Q: The target is a heavy-metal-associated domain-containing protein from Actinomycetes.

Target sequence: MRTLTFSVDGMRCRRCVRRATALVRDVDGVQAVTADAKSGLLTVLGTMTSSDIVASLRDTTFTAHLVAEEDRTES

Starting minibinder: DEEEEEEGLSEEEEEAELMAAIAFRRNSRYLRMSRREKRRLLRRIIRLLRRIARNGGELWLGDNRPVSMSRRAVRRNIRMARRLIRLLQ

Predicted structure:
Amino acid sequence: MRTLTFSVDGMRCRRCVRRATALVRDVDGVQAVTADAKSGLLTVLGTMTSSDIVASLRDTTFTAHLVAEEDRTES
Amino acid sequence: DEEEEEEGLSEEEEEAELMAAIAFRRNSRYLRMSRREKRRLLRRIIRLLRRIARNGGELWLGDNRPVSMSRRAVRRNIRMARRLIRLLQ
């Protein structure tokens, strides 16, 4: 289980955030998606890879850049 | 039944709590909780997951921060939370 955080270009409004999170939440291995329109950050929890997320937004107005990764281990 | 909305928690704290709860049992804070506290948290998680399902797979923490889950993910997490509550009885 890991948490990936992306900076998403083109995700600046409520409708855009809703659209982006809906696309990402349906990716295999994704458990949950959260986002923040003010910062343009999208966070994904699951077993997916960063390339899975980037691919889910291909051919849209959104462009995702991985900015953080946290591997969910016992801490 | 009586919901404790935790009106003292900020939107950031609620989001972090929900995300951690979905990954539950792997969080060090969760592992240190008593059995009663764990059951209470898991019941709260189920309530939050049901709200997500009622709202078409999304729940807005304030105006700008949605949490979004597929229907399959919601069902899996509810089932797991119920199983864990039974193990903590």
């Amino acid at each position: 289980m890991r948490t990936l955080t992306f900076s998403v270009d083109g995700m600046r409004c409520r409708r855009c955030v809703r659209r982006a999170t809906a696309l990402v939440r349906d990716v295999d291995g994704v458990q949950a998606v959260t986002a923040d329109a003010k910062s343009g950050l999208l966070t994904v929890l699951g077993t997916m890879t960063s390339s899975d997320i980037v691919a889910s937004l291909r051919d849209t107005t959104f462009t995702a850049h991985l900015v953080a990764e946290e591997d969910r281990t016992e801490s | 039944d009586e919901e404790e909305e935790e009106e003292g928690l900020s939107e950031e704290e609620e989001e972090a709590e929900l995300m951690a709860a979905i990954a539950f049992r792997r969080n060090s804070r969760y592992l240190r909780m008593s059995r009663r506290e764990k059951r209470r948290l898991l019941r709260r998680i189920i309530r939050l997951l049901r709200r997500i399902a009622r709202n078409g797979g999304e729940l807005w923490l304030g105006d700008n921060r949605p949490v979004s889950m597929s229907r399959r993910a919601v069902r899996r997490n509810i089932r797991m939370a119920r199983r864990l509550i039974r193990l903590l009885q």

A: All the structures and binding outcomes here are computed predictions, and none is a measurement.

Q: The first design makes the replacements M19N and M69F. The binder's Met19, in its second helix, rests on target Thr34, and its loop residue Met69 on target Ala32. What happens?

A: It ranks far worse than the start, which remains the working design. No reliable binding arrangement emerges. Asparagine offers less nonpolar surface than methionine, and phenylalanine is more rigid, so either might fit the target's strand poorly.

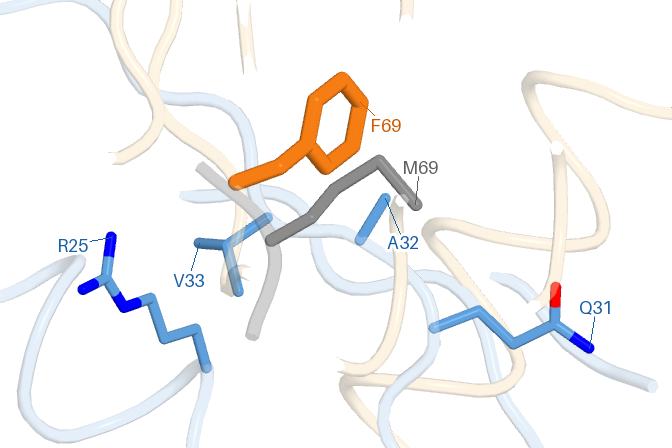
M69F is overlaid on the earlier pose near target Arg25, Gln31, Ala32 and Val33, with the old side chain gray, the new one orange and target residues blue. Only one of the repeated predictions is pictured each time, with dashes for its possible hydrogen bonds; only those that persist from model to model count as bonds in the text.

Q: What about I22V? Ile22, in the binder's second helix, lies against target Gln31 and Leu45.

A: The ranking is about level, so Ile22 stays. The shorter valine keeps Leu45 and gives up Gln31, suggesting that this contact with Gln31 contributes little.

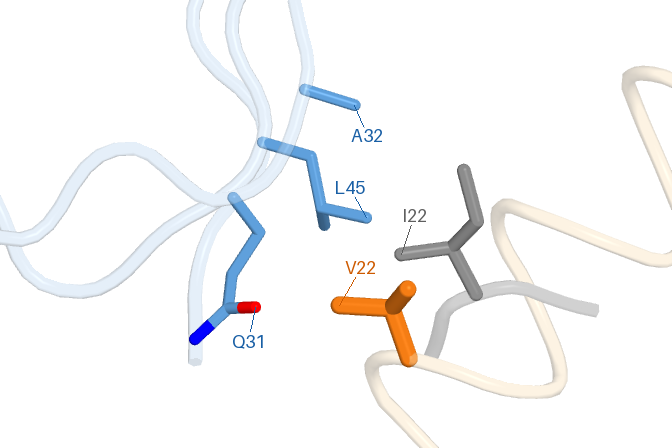
I22V is shown with target Gln31, Ala32 and Leu45.

Q: Next come R26Y and E58K. The binder's loop residue Arg26 has no lasting target contact, while Glu58, on its first strand, forms a salt bridge with target Arg18.

A: This design is far inferior by the score and is dropped. Its placement is uncertain. Lysine would bring a positive charge toward an arginine-rich target helix, a plausible penalty, though the tyrosine could also matter.

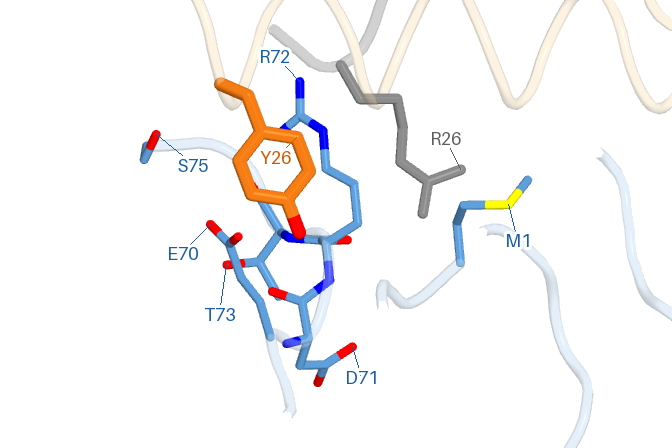
R26Y is overlaid on the earlier pose near target Met1, Glu70 and Arg72.

Q: And R65V with A73F? Arg65, on the binder's second strand, leans on target Asp36, and Ala73, in its fifth helix, on target Gln31.

A: The pair ranks far worse and is set aside, with no trustworthy pose. Valine removes a positive charge beside an aspartate, and phenylalanine may crowd a spot that fits alanine. Their effects cannot be separated.

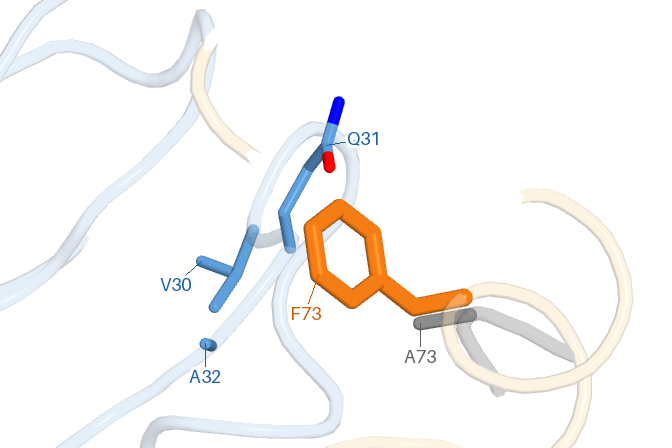
A73F is overlaid on the earlier pose beside target Val30, Gln31 and Ala32.

Q: How do N27S and M69K fare? Both are in binder loops, where Asn27 makes no consistent target contact and Met69 covers target Ala32.

A: They also rank far worse, leaving the working design unchanged. The complex is not predicted with confidence. Both designs that replace Met69 lose ground, hinting that a flexible, nonpolar side chain suits it, but each carries a second replacement.

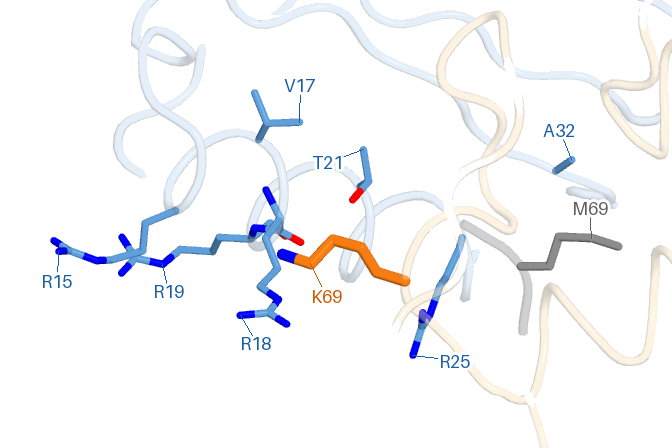
M69K is overlaid on the earlier pose with target Arg18, Thr21, Arg25 and Ala32.

Q: E15V and M19H both alter the binder's second helix. Glu15 hydrogen-bonds to target Thr34, and Met19 rests on that same threonine.

A: This one ranks better and becomes the working design. His19 still lies against Thr34, while Val15 has no regular contact. The histidine ring may cover the strand well, or removing a negative charge may help. Neither replacement can claim the gain alone.

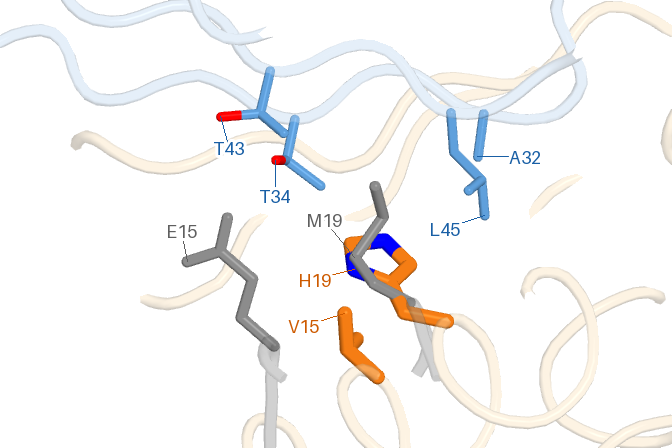
M19H and E15V are shown with target Ala32, Thr34, Thr43 and Leu45.

Q: What does S70T do? Ser70, in a binder loop, only grazes target Arg25 and Asp26.

A: By the score it is far inferior, so serine stays. No dependable pose is found. Such faint contacts do not explain the drop, though threonine's branched side chain might strain the loop.

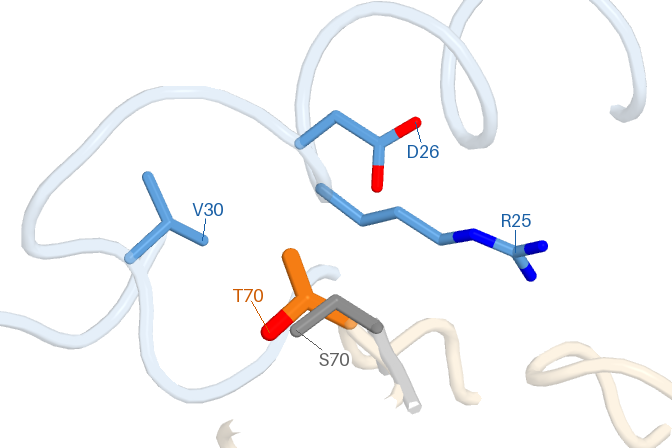
S70T is overlaid on the earlier pose near target Arg25, Asp26 and Val30.

Q: Consider N64D with P66F. The binder's loop residue Asn64 touches target Ala37 and shares a backbone hydrogen bond with it. Pro66, on the second strand, has a similar bond to target Ala35 and nestles against that residue and Val17.

A: The design ranks worse and is not kept. Both backbone bonds survive. Asp64 meets target Lys38, and Phe66 spreads over target Val17, Arg18 and Thr21. Elsewhere, binder Ile22, Ala23 and Gly56 lose contacts with target Gln31, Leu45 and Arg25, respectively. The binder may shift, but which replacement costs it is unclear.

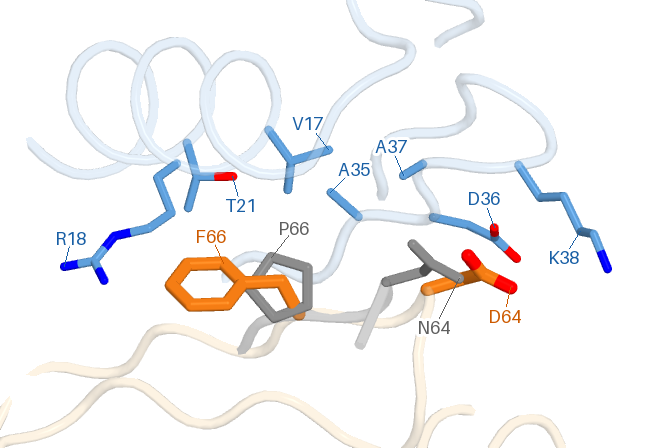
P66F and N64D are shown with target Val17, Arg18, Thr21, Ala35, Ala37 and Lys38.

Q: What of R26A and R65H? Binder Arg26 has no stable partner on the target, and binder Arg65 lies along target Asp36.

A: Together they rank far worse and are discarded. Ala26 finds no partner either, and His65 still touches Asp36. Binder Gly56 and Asp63 lose backbone hydrogen bonds to target Arg25 and Arg14, and binder Trp60 leaves target Arg18. Histidine is mostly uncharged, so it may complement the aspartate less well.

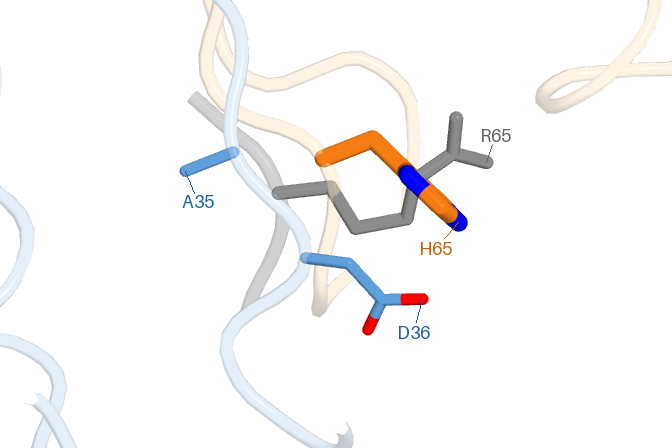
R65H is shown beside target Ala35 and Asp36.

Q: And R65H alone, replacing the binder arginine beside target Asp36?

A: It too is far inferior by the score, so Arg65 remains. His65 keeps the contact and binder Trp60 gains target Val17, but binder Asp63 again loses target Arg14, and binder Ala23 loses target Leu45. This replacement is enough for a large drop, probably because the position needs a long, positive side chain.

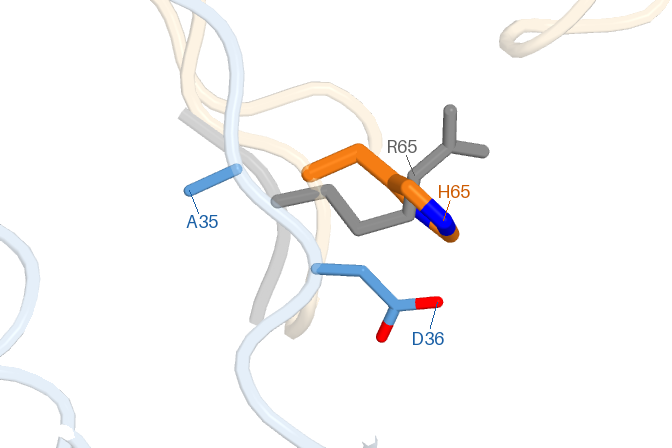
The single replacement R65H is shown with target Ala35 and Asp36.

Q: Suppose R65H is paired with A23D. Binder Arg65 borders target Asp36, and Ala23, in the second helix, touches target Leu45.

A: That ranks far worse than the working design and goes no further. His65 stays on Asp36, while Asp23 loses Leu45. A carboxylate is a poor partner for leucine, but R65H could account for the drop by itself.

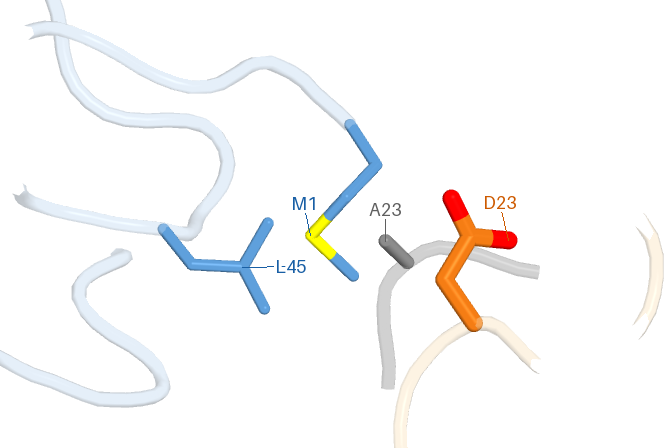
A23D is shown near target Met1 and Leu45.

Q: Now E58Q joins P66F. Binder Glu58 has its salt bridge to target Arg18, and binder Pro66 sits against target Val17 and Ala35.

A: The result is superior by the score, and both replacements enter the working design. Phe66 covers target Val17, Arg18 and Thr21 and keeps the backbone bond to Ala35, while Gln58 only brushes target Arg18 and Arg25. Binder Val15 and His19 gain contacts with target Thr34, though binder Gly56 and Gly57 lose their bonds to target Arg25.

The salt bridge thus appears dispensable. The ring may help by covering more of the target's helix, but it made the same contacts in the lower-ranked design with N64D, so the accompanying replacement seems to matter.

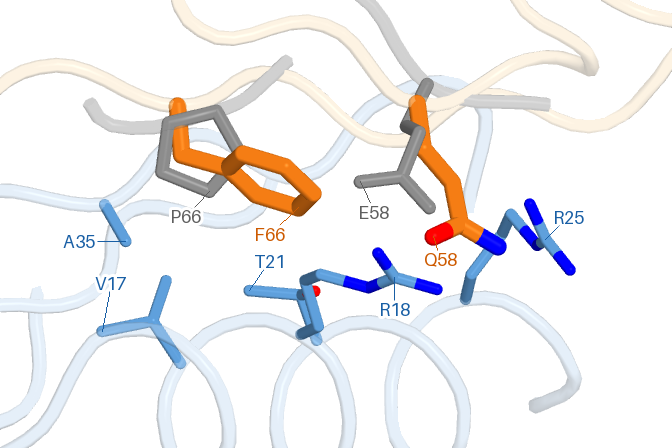
P66F and E58Q are shown with target Val17, Arg18, Thr21, Arg25 and Ala35.

Q: What follows from N77H? Asn77, in the binder's fifth helix, now has only a faint contact with target Gln31.

A: It ranks better, and His77 is carried forward. The histidine hydrogen-bonds to Gln31, although binder Ser68 loses its bond to target Arg25. The slightly longer reach probably lets it meet the glutamine more readily.

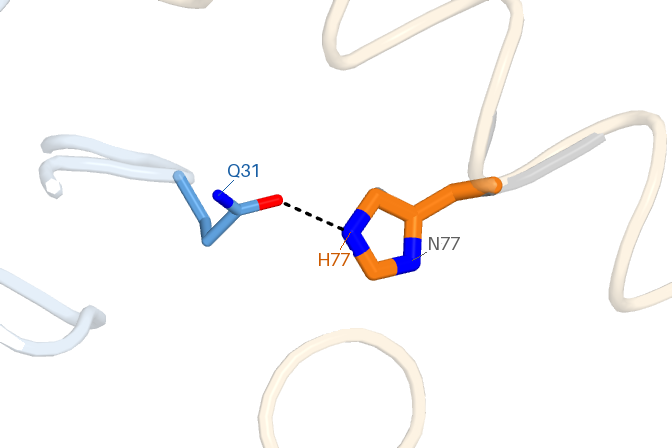
N77H is shown with target Gln31.

Q: How about N64D with S70T? In the binder's loops, Asn64 bonds to the backbone of target Ala37, and Ser70 skims target Arg25.

A: This design ranks far worse and is left behind. Asp64 keeps the backbone bond and touches target Lys38, and Thr70 presses on Arg25. Binder Gln58 and Arg65 lose hydrogen bonds to target Arg18 and Ala35. S70T was costly alone and may be again. Asp64 could also be unwelcome near target Asp36, but it is never tested singly.

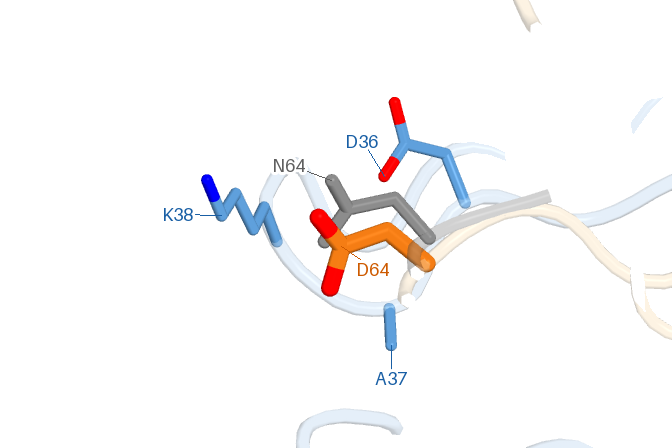
N64D is shown with target Asp36, Ala37 and Lys38.

Q: And R65K? Binder Arg65 now lies against target Ala35 and Asp36 and hydrogen-bonds to the backbone of Ala35.

A: The two rank about equally, so the working design keeps arginine. Lys65 trades the Ala35 contacts for a salt bridge with Asp36. Set beside the valine and histidine results, this suggests that length and positive charge are what count.

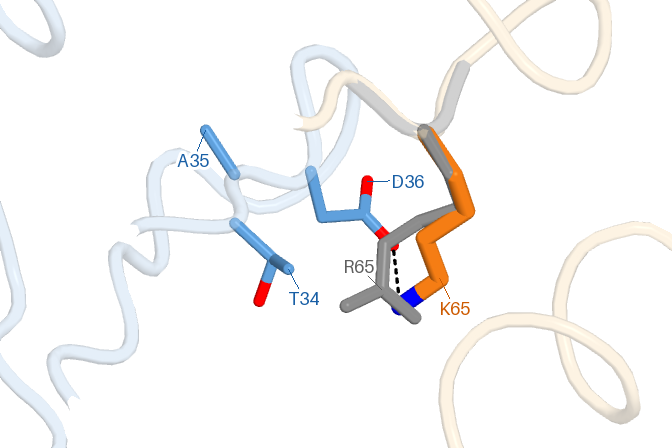
R65K is shown with target Thr34, Ala35 and Asp36.

Q: What does A23N do? Binder Ala23 is now only lightly in touch with target Met1 and Leu45.

A: It is inferior by the score, and alanine stays. Asn23 settles against Met1. As with aspartate, a larger polar group may be ill suited to these nonpolar neighbors.

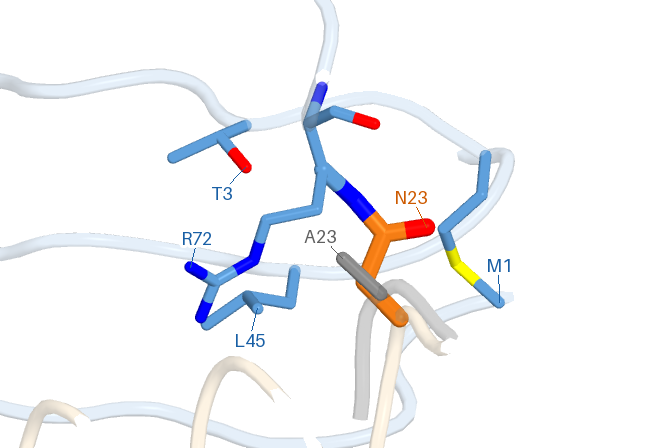
A23N is shown with target Met1, Thr3, Leu45 and Arg72.

Q: Which design is best overall?

A: The one carrying E15V, M19H, E58Q, P66F and N77H. It ranks far better than the start, and its interface is predicted with confidence.

Final sequence: DEEEEEEGLSEEEEVAELHAAIAFRRNSRYLRMSRREKRRLLRRIIRLLRRIARNGGQLWLGDNRFVSMSRRAVRRHIRMARRLIRLLQ

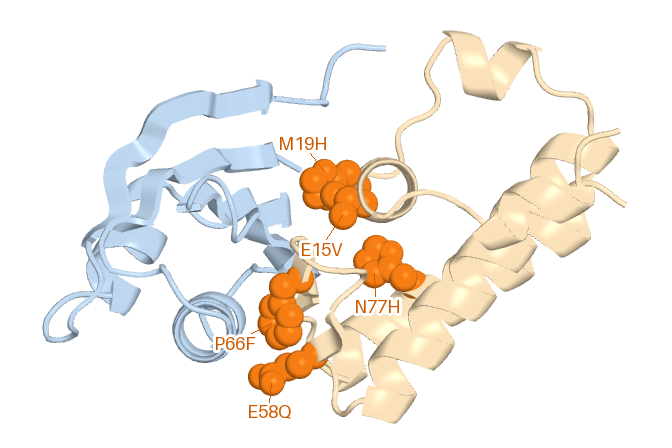
The whole final complex is shown with the target pale blue, the binder pale orange and the side chains that differ from the start as orange spheres.

Q: What does this target want from a binder?

A: The predictions favor a binder that pairs with the target's strand, here through backbone bonds from binder Asn64, Phe66 and Ser68 to target Ala37, Ala35 and Val33. Beside that pairing, the aromatic binder residues Trp60 and Phe66 cover the target's helix from Arg14 to Thr21, and neutral Gln58 hydrogen-bonds to target Arg18. Binder position 65 does best with arginine or lysine next to target Asp36.

Across the target's sheet, the favored design sets Val15 and His19 on target Thr34, and Ile22, where valine also serves, on target Leu45. Binder Met69 covers target Ala32, and His77 supplies a hydrogen bond to target Gln31. Of these choices, only His77 is shown to help on its own.

The clearest things to avoid in the binder are histidine at 65, threonine at 70 and asparagine at 23. Lysine at 58, aspartate at 23 or 64, valine at 65, phenylalanine at 73 and replacements of Met69 also look unfavorable in the predictions, though that evidence comes only from paired replacements.